The target is a transcriptional regulator from Burkholderiales, or possibly one domain of it. Its sequence is: MSAMSNTPHPIDRAAALLGGRAAMAQRLGVTPAALGNWKVRGVPIEHCPAIERLTDRAVNRPALRPDDWQQIWPELAASQPTGAGQEVANA

Our starting design is an 88-residue minibinder: MSAEKFRSFIIRVSKAYHRAKDYIDDPNVSIEEIEERIRELKELAEEYERYVKEGIIDPDKNIGKSTERKAKEVLEELEELLKKKKSQ

The site spans helices and loops in two stretches of the target, A34 to E46 and R65 to P74. There the target's hydrophobic P44, I45 and I72 lie among the charged R41, E46, R65 and D68. Every structure and outcome we discuss comes from computation, and none from experiment. Each candidate is built on the best design so far, called the reference, and is compared with it.

Does binding get worse or better with I63→V? Most likely neither, so the starting design remains the reference. In the binder's third helix, I63 rests against target D68, Q71 and I72. The shorter valine keeps only the packing and backbone hydrogen bond with Q71, which suggests that the extra reach matters little here.

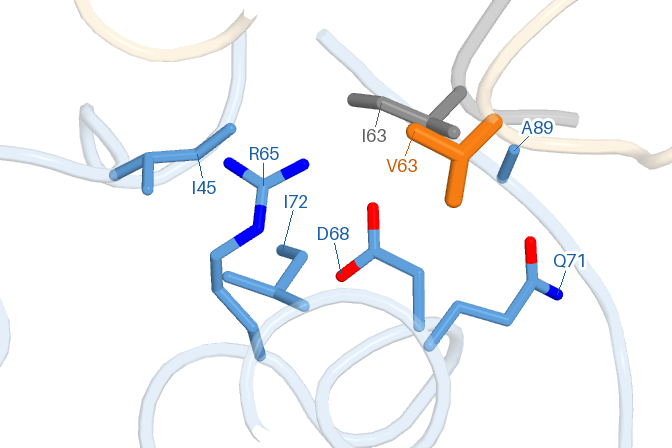
I63→V, with the old side chain gray, the new one orange, and target residues including D68, Q71 and I72 blue. In every panel, a dashed line is a polar contact in that particular model; the description keeps to bonds found in a majority of the models.

Does I10→F/Y17→D reduce the binder's affinity? Yes, the predicted drop is large. In the first helix, I10 lies against target I45 and I72, and Y17 against target R41. The candidate cannot be placed reliably on the target. Crowding by phenylalanine or loss of the tyrosine ring could be responsible.

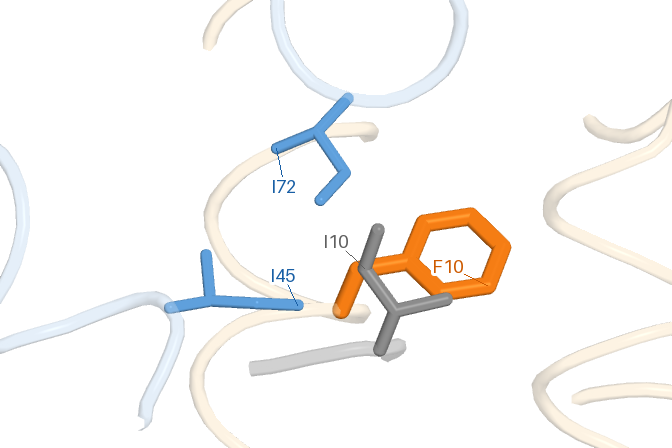
I10→F beside target I45 and I72.

Would F6→I be preferred over the reference? No, the reference is expected to bind better. F6, in the first helix, only grazes target Q71, and the candidate's position is uncertain, so the contacts do not explain the loss.

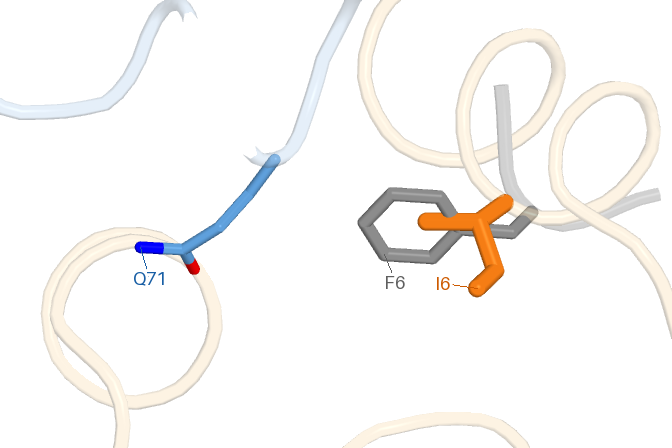
F6→I beside target Q71.

What does S14→M do to binding? It severely impairs it in the model. This first-helix serine nestles against target I45 and hydrogen-bonds to its backbone and to target E46. No dependable complex emerges with methionine, which lacks the hydroxyl and may be too long for the space.

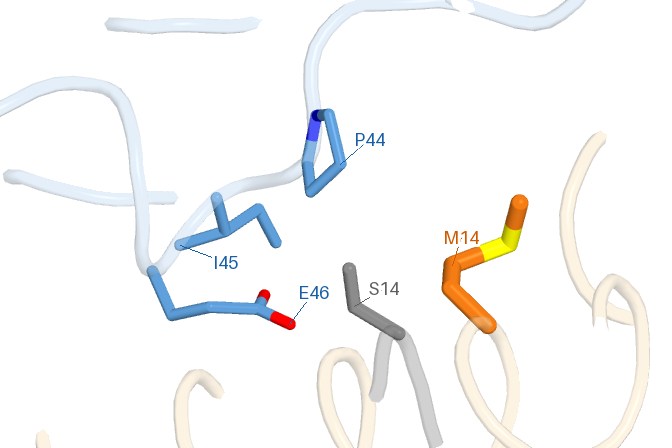
S14→M with target P44, I45 and E46.

True or false: with S14→F/K70→Y, the binder no longer binds as well as the reference? True, it is predicted to bind far less well. Serine's hydroxyl goes, as does the third-helix lysine that hydrogen-bonds to the backbone of target R41. Two bulky rings may be hard to fit, though without a reliable placement we cannot locate the trouble.

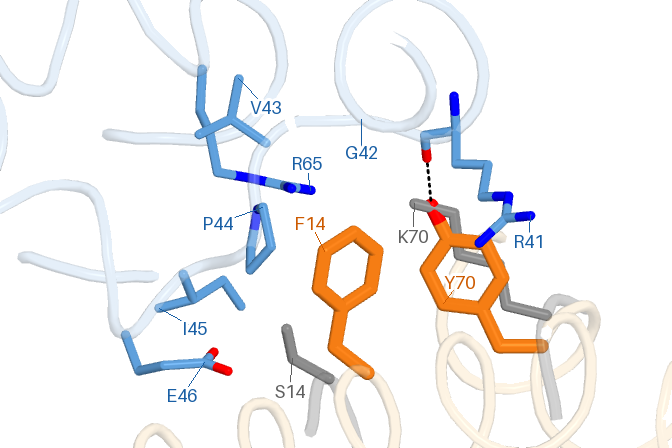
S14→F/K70→Y with target residues including R41, I45, E46 and R65.

Can you tell me whether binding gets worse or better with K15→P/H18→R? Much worse, most likely. In the reference's first helix, K15 meets target E46 and H18 meets target P44, while the candidate finds no clear docking position. Proline may disrupt the helix, and arginine may fit poorly where a compact ring sits.

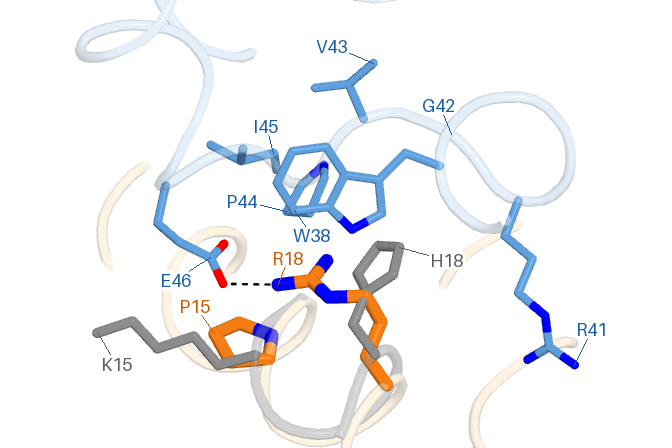
K15→P/H18→R with target residues including R41, P44 and E46.

Does R7→Q/I10→T reduce affinity? Yes, computed affinity falls. From the first helix, R7 hydrogen-bonds to the backbone of target I72, touches target W73 and forms a salt bridge with target E75. The new contacts are uncertain, but the pair removes both a positive charge and hydrophobic surface, and either could matter.

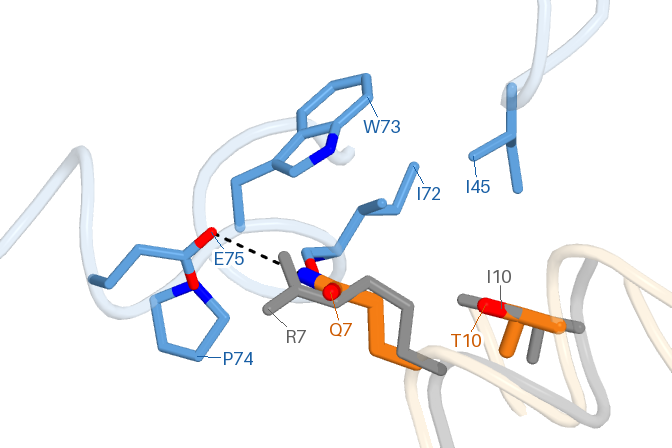
R7→Q/I10→T with target residues including I45, I72, W73 and E75.

Would S14→T be preferred for engaging the target? No, the reference is predicted to bind far better. Threonine retains a hydroxyl, yet the candidate has no trustworthy fit. Its extra methyl branches close to the backbone, so we may infer that room beside target I45 is tight.

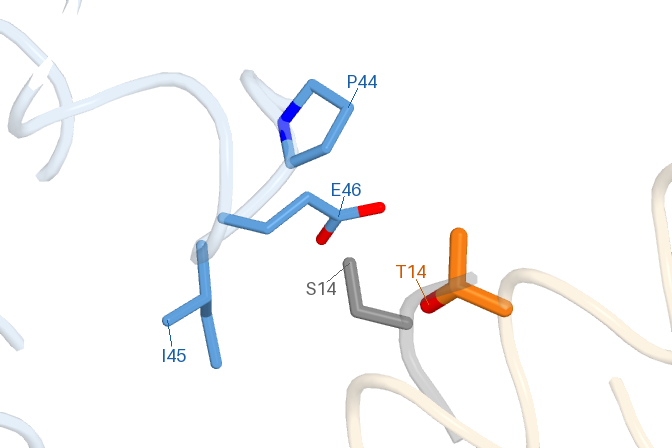
S14→T with target P44, I45 and E46.

How does K15→M/H18→L affect binding? It greatly weakens the modelled binding. Hydrophobic side chains replace those facing target E46 and P44, and no convincing arrangement results. Perhaps this patch needs lysine's charge near the glutamate, or histidine's polar ring.

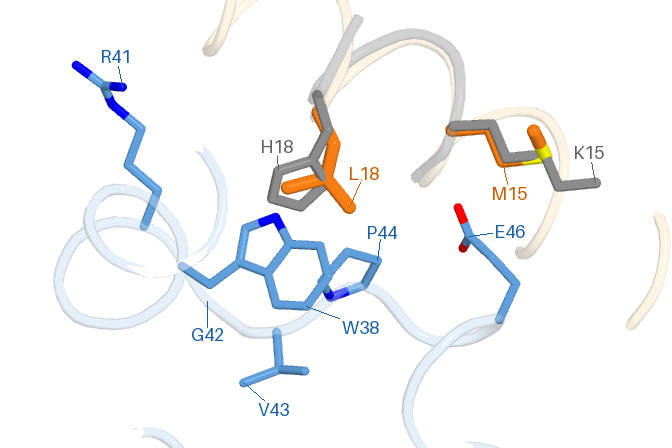
K15→M/H18→L with target residues including G42, P44 and E46.

Is it true that with R7→W the binder falls short of the reference? Yes, predicted binding is far weaker. Tryptophan cannot reproduce arginine's salt bridge with target E75, and its rigid ring may be awkward beside target I72. The complex is too uncertain to tell us more.

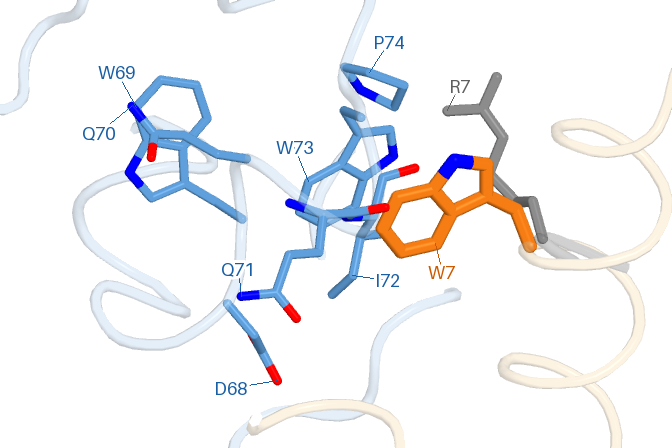
R7→W, laid onto the earlier design's pose, with target residues including Q71, I72, W73 and P74.

Is binding worse or better with S14→D/K21→A? Better, most likely, and this candidate becomes the reference. D14 keeps the packing and backbone hydrogen bond with target I45 and adds a salt bridge to target R65. Further along the first helix, A21 still touches target R41, without setting lysine's positive charge beside it. Both replacements plausibly improve the charge match, so neither takes sole credit. The gain comes even though binder R7 loses target W73, and binder I10 loses its packing against target I45 and I72.

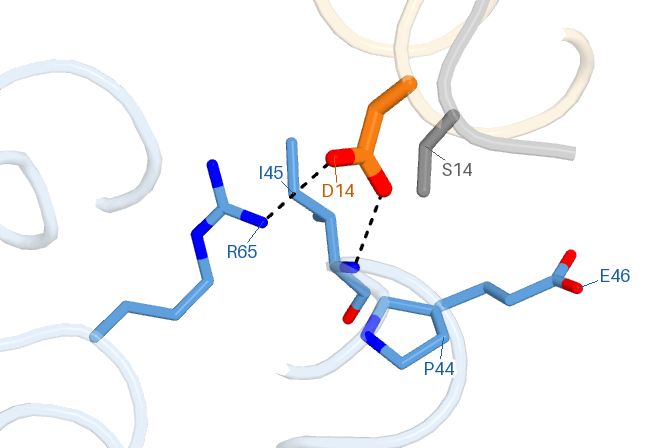
S14→D with target P44, I45, E46 and R65.

Does D60→E reduce affinity? No, it leaves predicted affinity about as it is, and the reference stands. Neither acid at this binder loop position holds a lasting contact with the target. Binder K70 regains a hydrogen bond to the backbone of target R41, with no evident benefit.

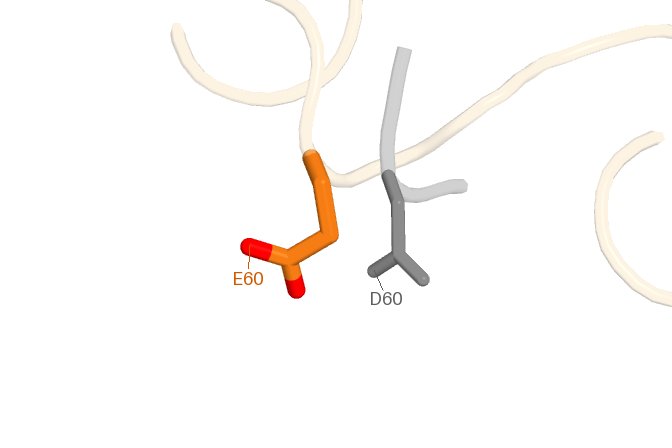
D60→E, with no target residue near enough to draw.

Would D14→S/I63→P be preferred over the reference? No, the reference binds better in the prediction. Serine still touches target I45 but lacks aspartate's backbone hydrogen bond and its bridge to target R65. Proline keeps target Q71 and loses target D68. A new hydrogen bond from binder T67 to target R65 apparently cannot compensate. This fits a useful role for D14, although proline may share the blame.

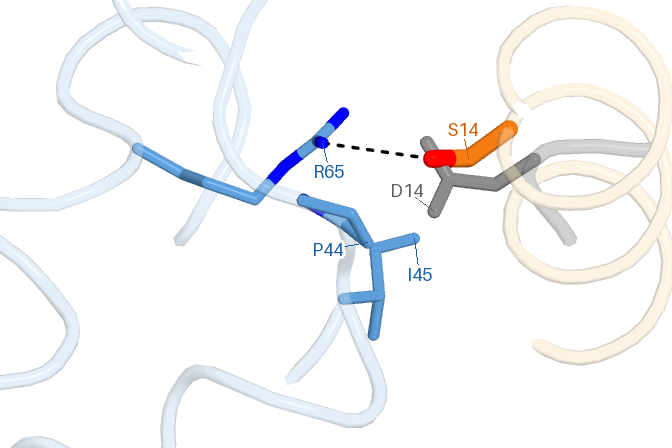
D14→S with target P44, I45 and R65.

What does M1→S/I10→M do to binding? It enhances predicted binding, and both replacements enter the reference. Where I10 now only brushes target I45, the longer, flexible methionine settles against target D68, Q71 and I72. The binder's first residue makes no stable target contact in either form, so M10 is the likelier contributor, though it is not tested alone.

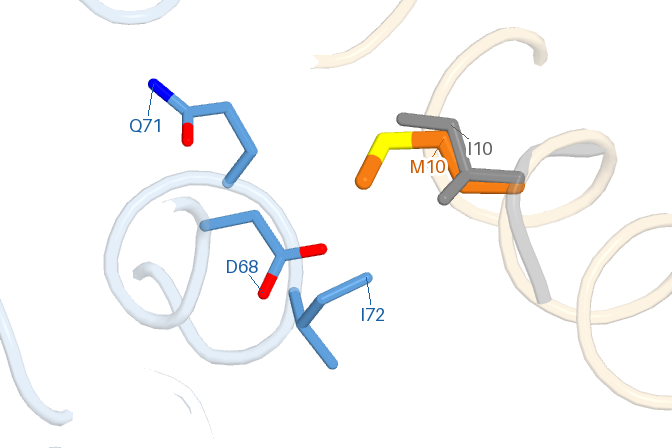
I10→M, with the old binder laid onto the new pose, beside target D68, Q71 and I72.

True or false: with V74→S, the binder holds the target less well? False, it is expected to bind better, and we carry S74 forward. In the third helix, V74 only skims target R41, and serine has no persistent target contact. Binder Y17, however, gains a backbone hydrogen bond with R41. The effect may be indirect, with the smaller side chain letting that arginine settle differently.

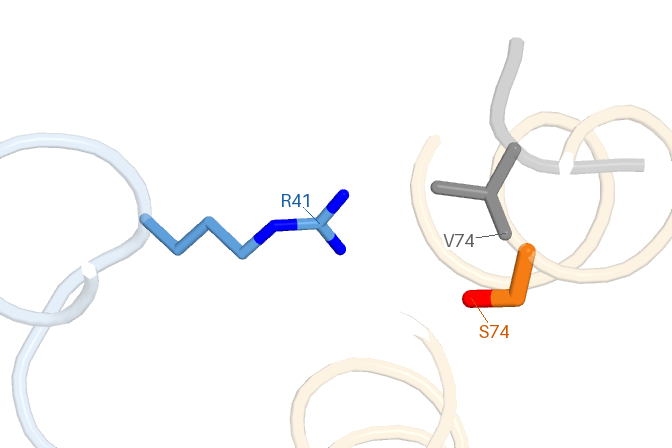
V74→S beside target R41.

Does binding get worse or better with H18→E/K70→R? Far worse, most likely. H18 lies against target P44 and hydrogen-bonds to the backbone of target G42, while K70 sits near the like charge of target R65. The candidate's placement is unresolved. Glutamate could not donate a hydrogen bond as histidine can, and arginine brings a bulkier positive group, so either may contribute.

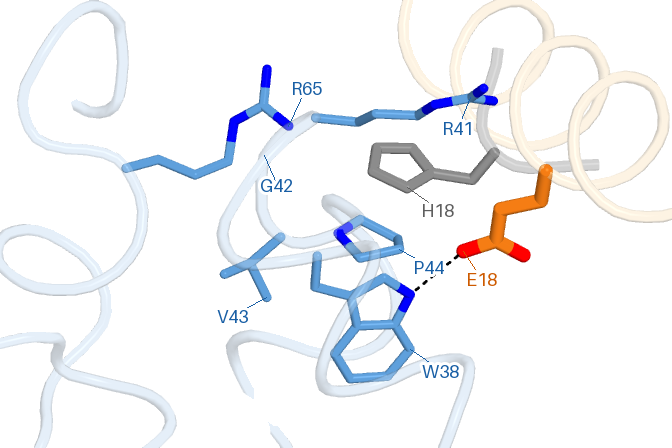
H18→E with target residues including G42, P44 and R65.

Does K70→G reduce affinity? Yes, modelled affinity drops sharply. Glycine removes the positive charge near target R65 but makes no steady contact itself. Elsewhere, binder Y17 loses its hydrogen bond with target R41, and binder D25 loses one with target N37. Glycine may loosen the third helix and shift the wider interface.

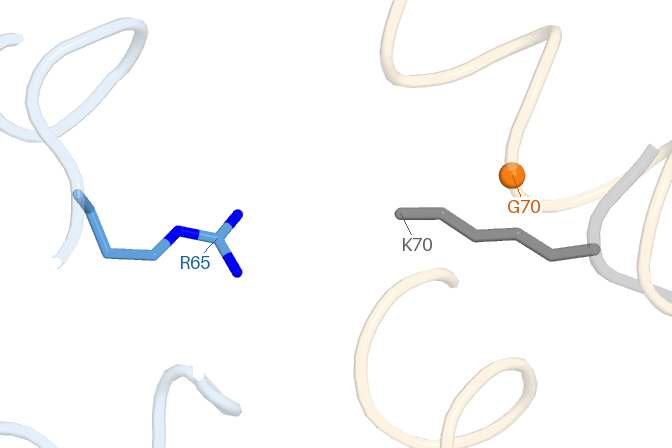
K70→G beside target R65.

Would R7→S/M10→L be preferred? No, neither design is predicted to bind better, so we keep the reference. Serine preserves arginine's packing and backbone hydrogen bond with target I72 and also touches target P74. Leucine keeps target Q71 and I72 but loses D68. New contacts from binder A3 to target P74 and binder F6 to target Q71 may offset that loss.

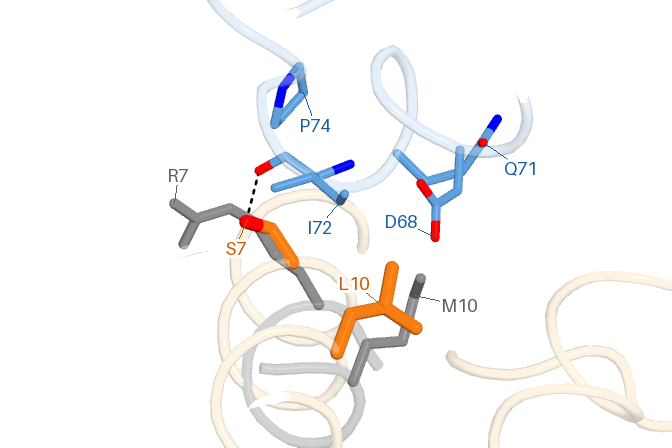
R7→S/M10→L with target D68, Q71, I72 and P74.

What happens to binding with I63→V/K70→P? It is badly impaired in the prediction. Isoleucine's packing against target D68 and Q71 gives way to glancing contacts, proline holds no lasting target contact, and binder Y17 loses its hydrogen bond with target R41. Since I63→V is tolerated in the starting design, distortion of the third helix by proline is a reasonable but unproven explanation.

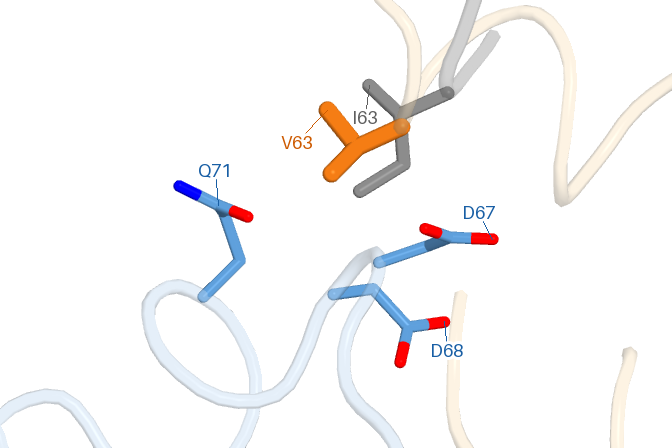
I63→V with target D67, D68 and Q71.

The best design overall carries M1→S/I10→M/S14→D/K21→A/V74→S. Its interface is modelled with confidence, and it is predicted to bind far better than the start. Its sequence is: SSAEKFRSFMIRVDKAYHRAADYIDDPNVSIEEIEERIRELKELAEEYERYVKEGIIDPDKNIGKSTERKAKESLEELEELLKKKKSQ

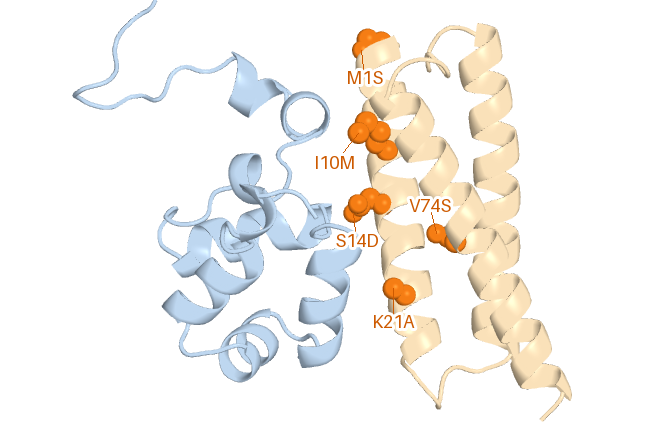
The whole final complex, with the target pale blue, the binder pale orange, and side chains that differ from the start as orange spheres.

What, then, does this target want? The predictions favor an interface carried mainly by the binder's first helix. At position 14 they favor a short polar side chain, particularly aspartate, which reaches both the backbone of target I45 and the charge of target R65. Position 10 suits methionine against target Q71 and I72, and position 7 a hydrogen-bond donor for the backbone of I72, with the binder pair S7 and L10 doing about as well as R7 and M10. They also favor keeping H18 against target G42 and P44, and surrounding target R41 with the binder's aromatic Y17, small A21 and acidic E77. In the third helix, they favor an aliphatic residue at 63, serine at 74, and keeping K70 despite the neighboring positive charge.

The predictions argue against methionine or threonine at binder position 14, tryptophan at 7, isoleucine at 6 and glycine at 70. Helix prolines and the loss of Y17 or H18 also look unfavorable, though that evidence comes only from paired replacements.